Target, DNA polymerase III subunit chi from Pseudomonas aeruginosa: MTRVDFYVIPSADPSARLQVACRLAEKAWRQGMQVYLHCADEAQRSELDGRLWSFRGEAFIPHSLAEEDAEAPVALGLGEPPGNHRDLLINLTLEAPGFVPNFSRVAELVVEEPAIRQAARDKFRFYREQGYPLQDHRLPRI

Starting minibinder: SDERLTRYIRRVVSDEEDLERIKRIVRAYEEETRRSLARSGDAAKVRRVHRRFLEKHLRRDFPGLDIDALMRAIDEALA

Predicted complex (target, then binder):
């Protein structure tokens, strides 16, 4: 059964989600998971890709754009994930994608920016109505 | 060893700053490959994916170098 985790970030900056996404992807990969980062647009995907390259300085986190190398354990995409990424979905879009049931876990990232907060409330209600186990996590201030 | 890696990479890389950066990248590759192999049931996949990512990293950061020659030198140094 797919589990959904909402990570509440004490920041109004939409880009704070990208830093948290990097940390979650690294942790999941170190646990042997196949991770899909679902990006809202090409600009966000490009920025996230750059952060994964420079995250922690010593980071060797094998990643790729989903259409370039589907074997990479961390894949970044704008649409449907490769078939082998089924462990963790990190959703950086405002909507719950149709492929949520394909994953064991979903991470939703929330900041204080109004549109993201409203989308998070809508997604939380949707996931609850669909019967997904839900949990939220309040992250400490950075 | 660090001396062996330095000797092989120096065949392709003359700039001292680039040499040290490349050595850091290769050591990170070795460390993470070792960790992944310890938990993986598919060693061939881990090695293929990590080597491909190392090459991608080096092409991204050192586009002026002969990356094919560099990868061969690294392969020899780590053999």
């Amino acid at each position: 059964m797919t589990r959904v985790d909402f990570y509440v970030i004490p920041s109004a900056d939409p880009s704070a989600r990208l830093q948290v996404a990097c940390r979650l992807a690294e942790k999941a990969w170190r646990q042997g998971m196949q991770v899909y980062l679902h990006c809202a647009d090409e600009a966000q995907r490009s920025e996230l890709d750059g952060r994964l390259w420079s995250f922690r300085g010593e980071a060797f986190i094998p990643h790729s754009l989903a259409e370039e190398d589907a074997e990479a354990p961390v894949a970044l995409g704008l649409g449907e994930p490769p078939g082998n990424h089924r462990d963790l979905l990190i959703n950086l879009t405002l909507e719950a994608p149709g492929f949520v049931p394909n994953f064991s876990r979903v991470a939703e990232l929330v900041v204080e920016e109004p549109a993201i907060r409203q989308a998070a409330r809508d997604k939380f209600r949707f996931y609850r109505e669909q019967g997904y186990p839900l949990q939220d996590h309040r992250l400490p201030r950075i | 060893s660090d001396e062996r890696l330095t000797r092989y990479i120096r065949r392709v890389v003359s700039d001292e700053e680039d040499l040290e950066r490349i050595k850091r990248i290769v050591r990170a590759y070795e460390e993470e490959t070792r960790r992944s192999l310890a938990r993986s049931g598919d060693a061939a996949k881990v090695r293929r994916v990590h080597r491909r990512f190392l090459e991608k990293h080096l092409r991204r950061d050192f586009p002026g170098l002969d990356i094919d020659a560099l990868m061969r030198a690294i392969d020899e140094a780590l053999a």

All structures and binding outcomes here are predicted by computation, not measured in a laboratory.

## Round 1

The starting binder receives lysine in place of Ser14, proline in place of Ala28, alanine in place of Glu55 and lysine in place of His57. His57, on helix 3, rests against target Trp53, Ala28 grazes target Glu58 and Phe60, and the others make no lasting contact.

For this binder, the predicted association is favored over the starting design, and it becomes the parent for further edits. Lys57 still meets target Trp53 and adds a salt bridge to Glu58. A long chain with a positive tip plausibly suits both neighbors, though no single edit can be credited.

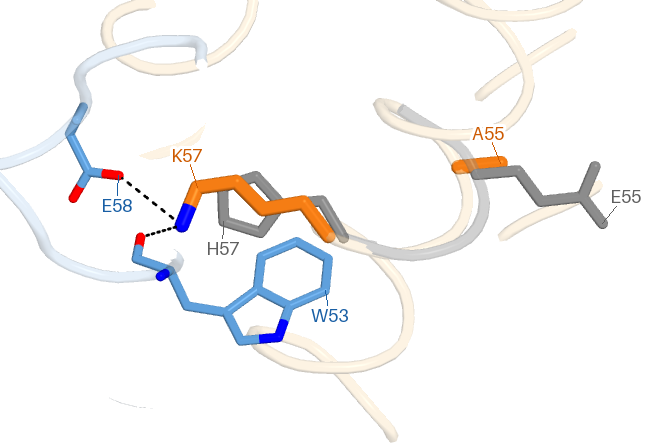
Lysine in place of His57 and alanine in place of Glu55, with old side chains gray, new ones orange, and target Trp53 and Glu58 blue. These views use one predicted model apiece and draw its polar contacts as dashes; a bond that most other predictions lack is treated as absent in the text.

## Round 2

The edits are alanine in place of both Glu17 and Ser36, proline in place of Asp68 and leucine in place of Ala73. Only Ser36 reaches the target, brushing its Trp29.

Benchmarked against the parent, the variant ranks about equally for predicted binding and is not kept. None of the new residues holds a target contact, which may explain the indifference.

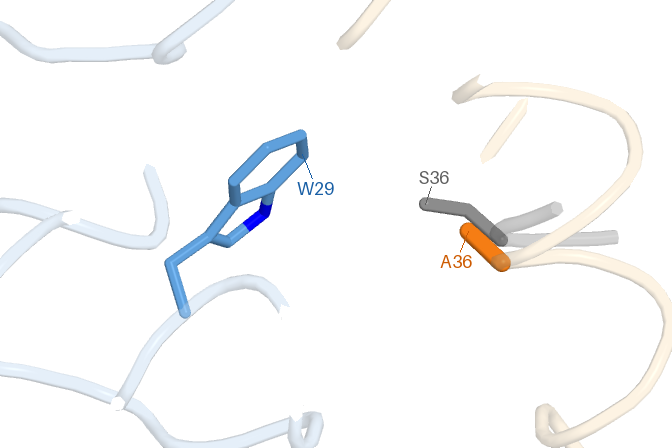
Alanine in place of Ser36, with target Trp29.

## Round 3

Proline in place of Asp68 is now tried alone. This helix 4 position lies off the interface.

Once the edit is made, the modeled interaction is preserved, and the parent stays. Pro68 also makes no steady contact, and its rigid ring seems tolerated here.

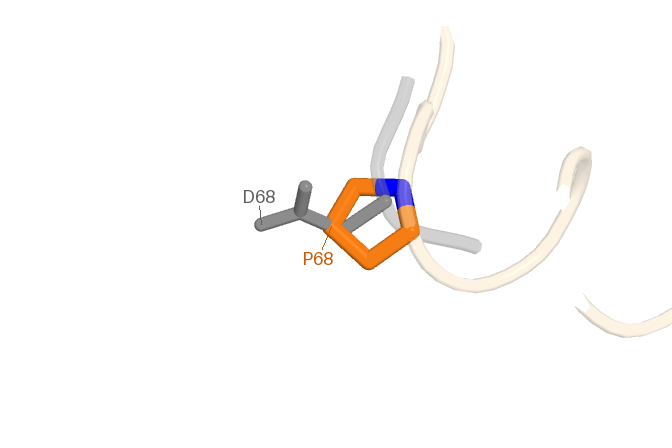
Proline in place of Asp68, with no target residue near enough to draw.

## Round 4

Helix 2 takes glutamate in place of Arg39. The arginine hydrogen-bonds to the backbone of target Trp29 and lies against target Gly32.

By the model's reckoning, the variant is a weaker binder than the parent and is dropped. Glu39 only skims target Arg30 and Gly32, and binder Lys57 loses its salt bridge. These losses may contribute, but do not establish that arginine is required.

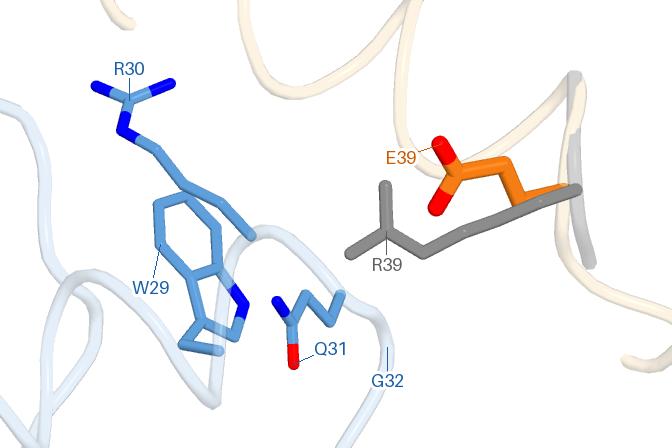
Glutamate in place of Arg39, with target Trp29, Arg30, Gln31 and Gly32.

## Round 5

What is modeled here is asparagine in place of Arg24, a helix 2 residue in faint contact with target Glu58.

The edit appears to impair predicted binding and is discarded. Asn24 touches that glutamate just as faintly. Binder Arg39 shifts from target Trp29 and Gly32 toward Gln31, but the local contacts do not explain the decline.

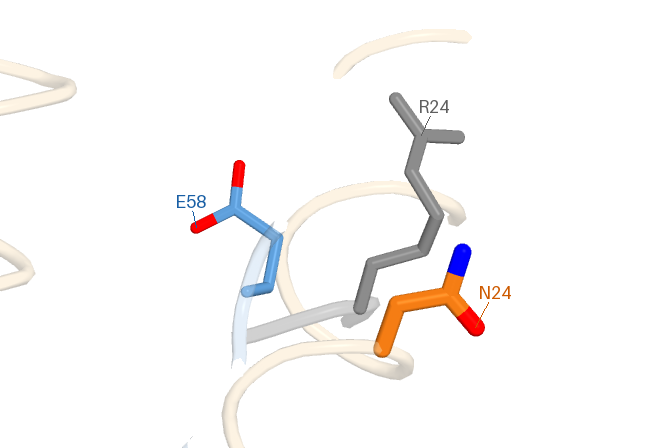
Asparagine in place of Arg24, with target Glu58.

## Round 6

The binder takes leucine in place of Tyr8, threonine in place of Ile22, alanine in place of Ser36 and isoleucine in place of Leu37. Apart from Ser36 brushing target Trp29, none has a steady contact.

The computed association is slightly favored over the parent, making this the new parent. The new residues do not engage the target, but binder Arg39 now leans on target Arg30, and binder His50 on target Pro62. The small gain may be indirect, and its source is unresolved.

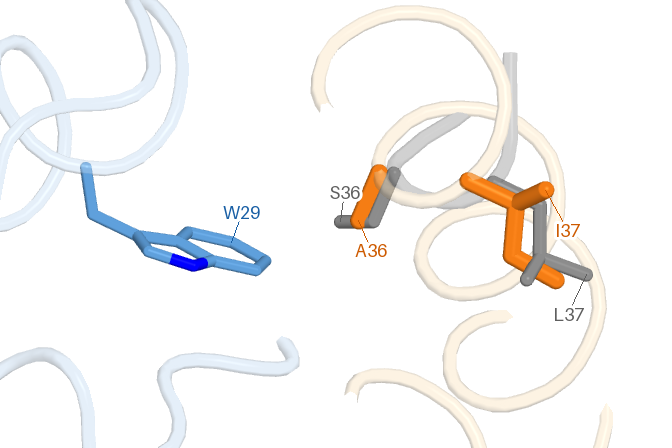
Alanine in place of Ser36 and isoleucine in place of Leu37, with target Trp29.

## Round 7

Helix 2 receives lysine in place of Pro28, leucine in place of Glu32, tyrosine in place of Arg35 and aspartate in place of Arg39. Pro28 grazes target Glu58 and Phe60, while Glu32 lies against target Trp29 and Phe60 and pairs with Arg30. Both arginines sit by target Arg30, and Arg39 bonds to the target backbone.

Against the parent, the variant ranks far lower for predicted binding and is dropped. Leu32 keeps the aromatic contacts but cannot form the salt bridge, and Asp39 loses the backbone bond. Losing these polar links together is a plausible cause.

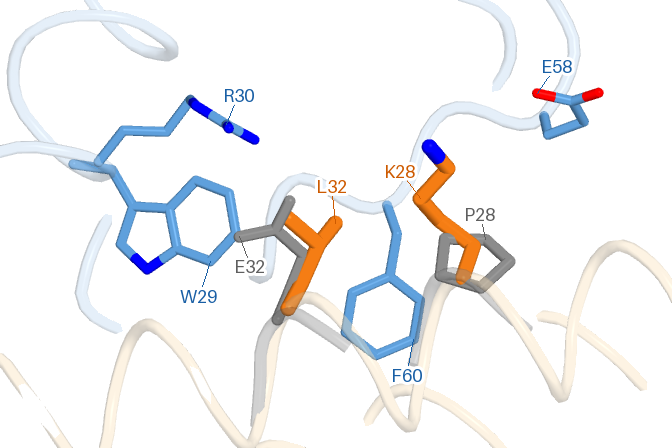
Leucine in place of Glu32 and lysine in place of Pro28, with target Trp29, Arg30, Glu58 and Phe60.

## Round 8

The edits are histidine in place of Arg24, leucine in place of Tyr29, arginine in place of Lys45 and tyrosine in place of Phe53. Arg24 and Lys45 skim target Glu58 and Glu71 respectively, and Tyr29 rests on target Phe60. Phe53 nestles among target Trp53, Phe60, Ile61, Pro62 and His63.

With these edits, the predicted interaction is severely undermined, and the parent stays. Tyr53 and Arg45 gain hydrogen bonds to the target backbone, but binder Glu32 leaves target Phe60 and binder Arg39 loses its bond to target Trp29. Leu29 still meets target Phe60. Disturbed seating of helix 2 may outweigh the new bonds.

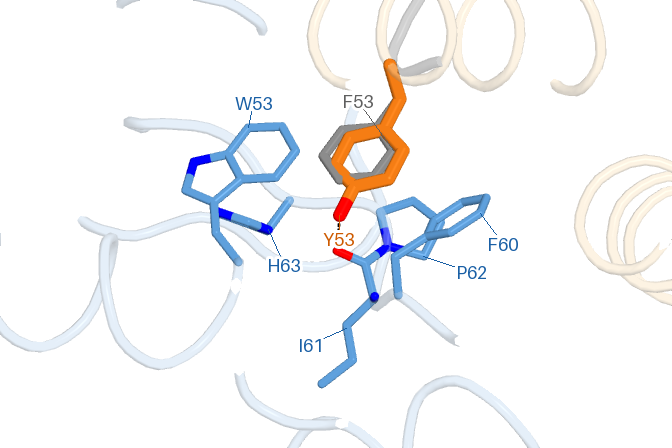
Tyrosine in place of Phe53, with target Trp53, Phe60, Ile61, Pro62 and His63.

## Round 9

Helix 3 takes histidine in place of Phe53, whose ring contacts target Trp53 and the stretch from Phe60 to His63.

The model rates the variant a slightly stronger binder, and it becomes the parent. His53 retains those contacts and hydrogen-bonds to the backbone of target Ile61 and His63. Its polar ring probably satisfies backbone groups that phenylalanine can only cover.

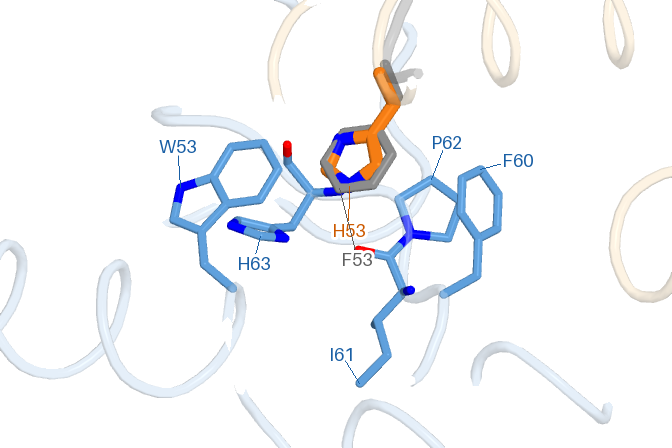
Histidine in place of Phe53, with target Trp53, Phe60, Ile61, Pro62 and His63.

## Round 10

This round models serine in place of His53, the residue that now fills that pocket and bonds to its backbone.

The edit is predicted to impair binding and is not kept. Ser53 still touches target Phe60 and Pro62 and bonds to the His63 backbone, but no longer reaches target Trp53 or Ile61. Serine is likely too short to span the site.

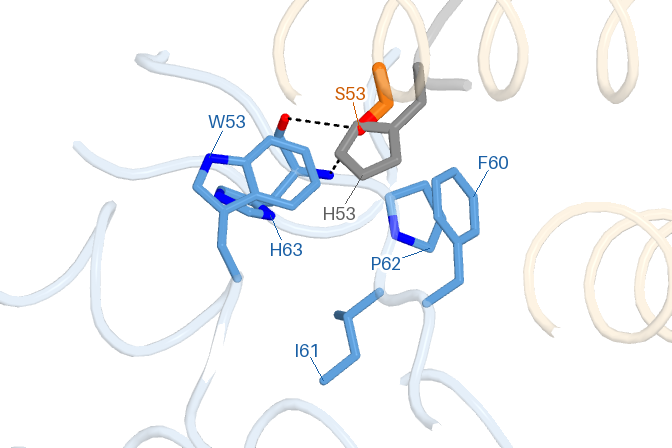
Serine in place of His53, with target Trp53, Phe60, Ile61, Pro62 and His63.

## Round 11

The binder receives glycine in place of Ser1, valine in place of Pro28, glutamine in place of His53 and arginine in place of Lys57. Ser1 is off the interface, Pro28 grazes target Glu58 and Phe60, His53 fills the pocket, and Lys57 engages target Trp53 and Glu58.

The predicted association is on par with the parent, which stays. Gln53 keeps the bonds to the target's Ile61 and His63 backbone, suggesting that a long polar side chain can stand in for histidine. Val28 meets target Phe60 and Arg57 bonds to the backbone of target Gly57 and Ala59, so gains could also be masking losses.

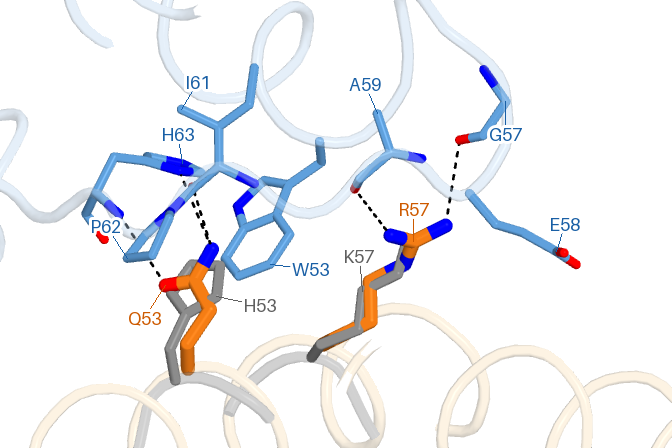
Glutamine in place of His53 and arginine in place of Lys57, with target residues including Trp53, Glu58, Ile61 and His63.

## Round 12

The edits are phenylalanine in place of Leu8, alanine in place of Pro28, and glutamate in place of both Arg35 and Ala55. Pro28 lightly touches target Glu58 and Phe60, Arg35 sits near the like-charged target Arg30, and the others have no steady contact.

Compared with the parent, the variant ranks lower for computed binding and is dropped. Glu35 does not pair with target Arg30. Binder Lys56 and Lys57 lose their salt bridges, and His53 its bond to target His63. Added negative charge may suit this largely acidic site poorly, though the edits are not separated here.

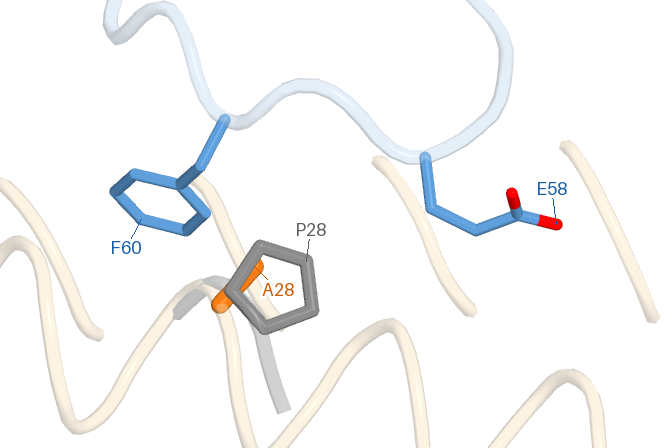
Alanine in place of Pro28, with target Glu58 and Phe60.

## Round 13

Helix 3 takes tyrosine in place of His50, which lies against target Phe60 and Pro62.

After the edit, the modeled interaction is preserved, and the parent is unchanged. Tyr50 keeps both contacts and hydrogen-bonds to target Trp29, while binder Arg39 moves its backbone bond from that residue to target Arg30. The larger ring seems to fit without net benefit.

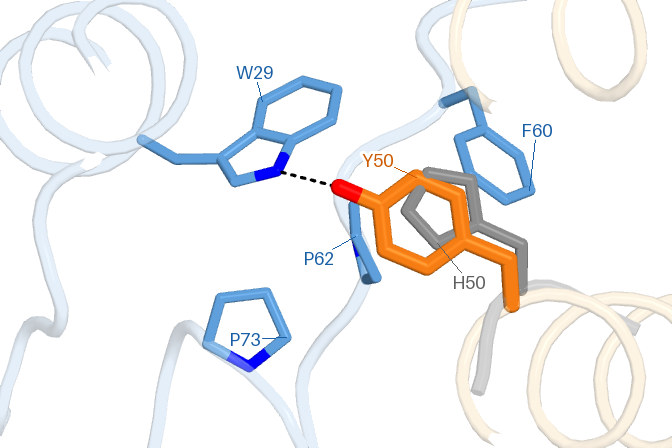
Tyrosine in place of His50, with target Trp29, Phe60, Pro62 and Pro73.

## Round 14

The edit is alanine in place of Ile9, a helix 1 residue with no lasting target contact.

By the model's reckoning, the variant is about as good a binder as the parent, which is retained. Ala9 is also off the interface, probably why the lost bulk matters little.

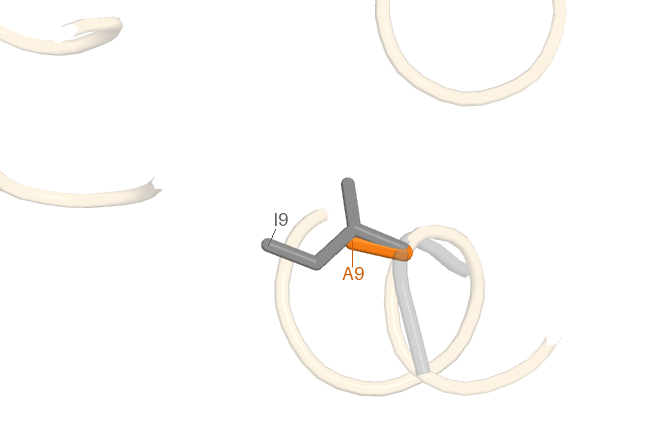
Alanine in place of Ile9, with no target residue near enough to draw.

## Round 15

Modeled together are tryptophan in place of Pro28, methionine in place of His50, isoleucine in place of Lys57 and leucine in place of Arg60. Pro28 grazes target Glu58 and Phe60, and His50 rests on target Phe60 and Pro62. Lys57 and Arg60 lie against target Trp53, with Lys57 also pairing with target Glu58.

The set appears to impair predicted binding greatly and is discarded. The binder cannot be placed reliably, so its new contacts are unknown. Crowding by tryptophan or the loss of positive charges could contribute.

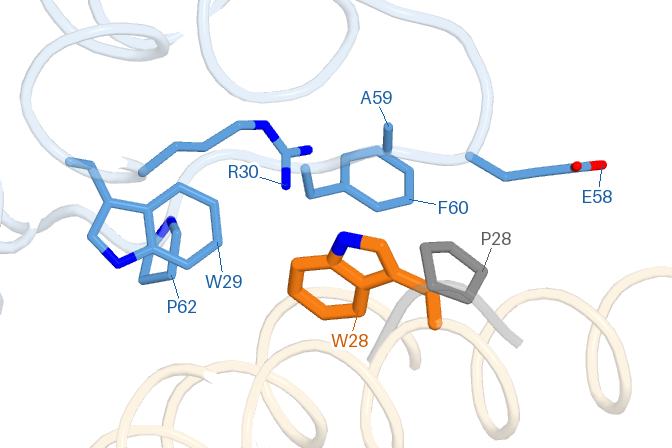
Tryptophan in place of Pro28, with target residues including Trp29, Glu58 and Phe60.

## Round 16

Helix 2 receives lysine in place of Ile25, which leans on target Glu58.

For this binder, the expected association is on par with the parent, and the edit is not kept. Lys25 forms a salt bridge with target Glu58 as binder Lys57 loses its own, so one pairing seems simply to replace another.

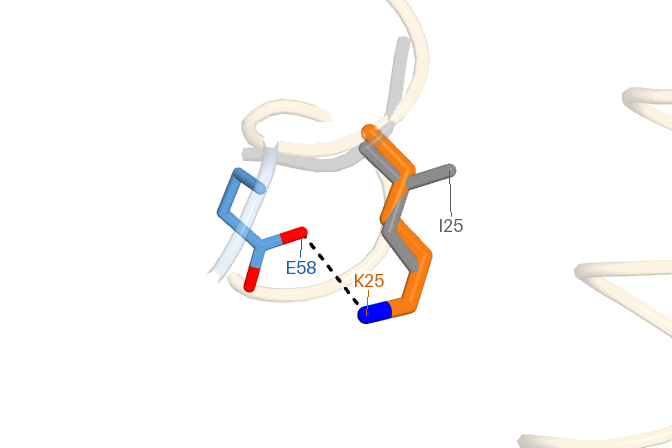
Lysine in place of Ile25, with target Glu58.

## Round 17

Aspartate in place of Arg39 is tried alone. The arginine bonds to the backbone of target Trp29 and touches target Arg30 and Gly32.

The variant ranks about equally with the parent for predicted binding, and the parent stays. Asp39 hardly reaches the target, but binder Arg35 now lies against target Arg30 and bonds to its backbone. That may compensate, although the same bond appears in round 4, on an earlier parent, where glutamate fares worse. The contacts do not fully explain the difference.

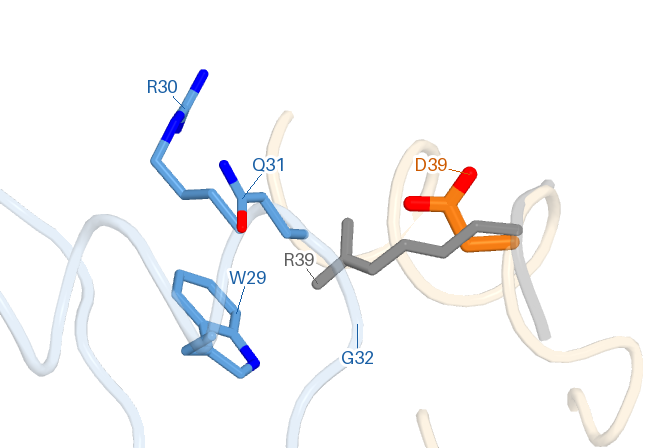
Aspartate in place of Arg39, with target Trp29, Arg30, Gln31 and Gly32.

## Round 18

The edit is glutamate in place of Arg35, whose positive charge sits near that of target Arg30.

Once it is made, the computed interaction remains much as in the parent, which stays. Glu35 only brushes target Arg30 and forms no salt bridge, so the position may be too peripheral for its charge to count.

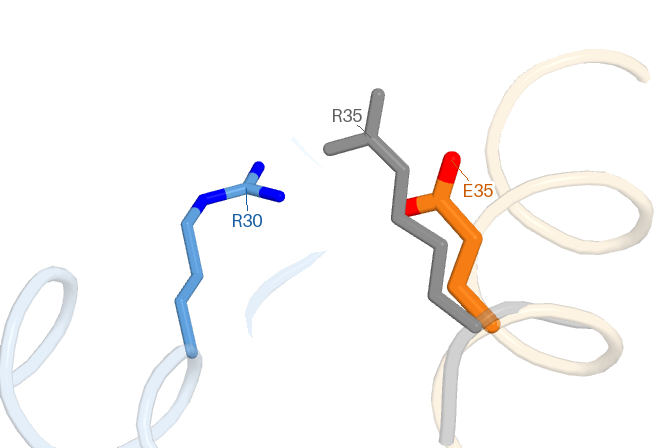
Glutamate in place of Arg35, with target Arg30.

## Round 19

The binder takes serine in place of Arg24, which lightly touches target Glu58.

The model judges the variant as good a binder as the parent, and it is not adopted. Ser24 makes the same marginal contact. Arginine thus seems dispensable in this parent, leaving the earlier loss with asparagine unexplained.

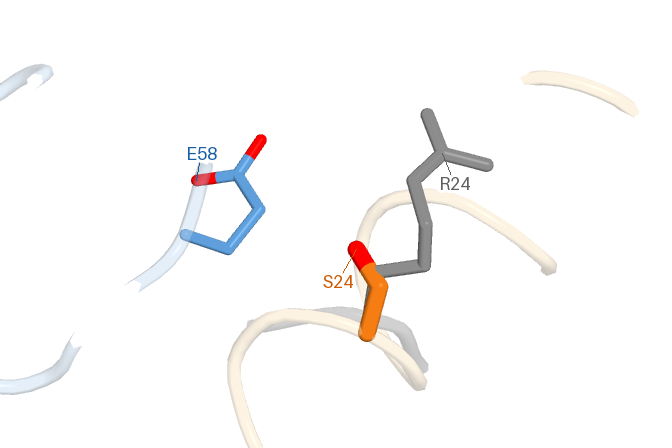
Serine in place of Arg24, with target Glu58.

## The resulting design

The best design is the parent from round 9: SDERLTRLIRRVVKDEEDLERTKRIVRPYEEETRRAIARSGDAAKVRRVHRRHLAKKLRRDFPGLDIDALMRAIDEALA

It carries the edits of rounds 1, 6 and 9. It is predicted to bind far better than the starting design, with a confidently modeled interface.

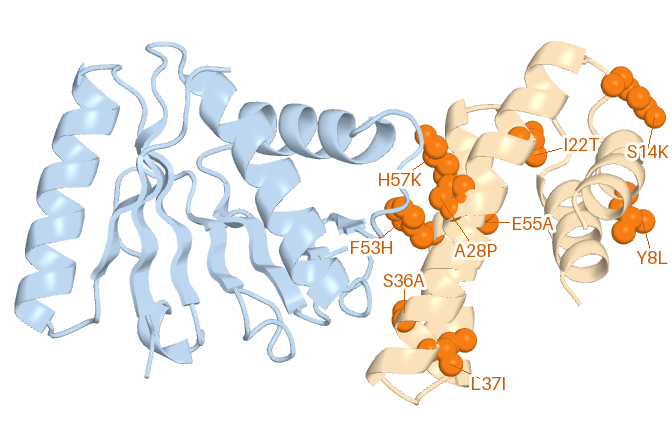
The whole final complex, with the target pale blue, the binder pale orange and side chains that differ from the start as orange spheres.

## What this target wants

The predictions favor an interface centered on binder position 53, with a side chain large enough to span target Trp53, Phe60 and Pro62 and polar enough to bond to the backbone of target Ile61 and His63. Histidine slightly outdoes phenylalanine, glutamine holds level alongside other edits, and serine falls short.

Along binder helix 3, they favor long, positive side chains. Lys56, Lys57 and Arg60 lie against target Trp53, with the lysines pairing with target Glu68 and Glu58. Binder Arg48 and Arg52 meet the acidic patch of target Asp69 and Glu71. Binder position 50 accepts histidine or tyrosine. On helix 2, the favored designs keep Tyr29 against target Phe60 and Glu32 paired with target Arg30, though neither is edited alone.

The predictions argue against shrinking binder position 53 or swapping several charged interface residues for hydrophobic ones at once. Binder positions 24 and 39 give mixed results and call for caution. An added hydrogen bond or salt bridge tends to bring no predicted gain when it displaces an existing one.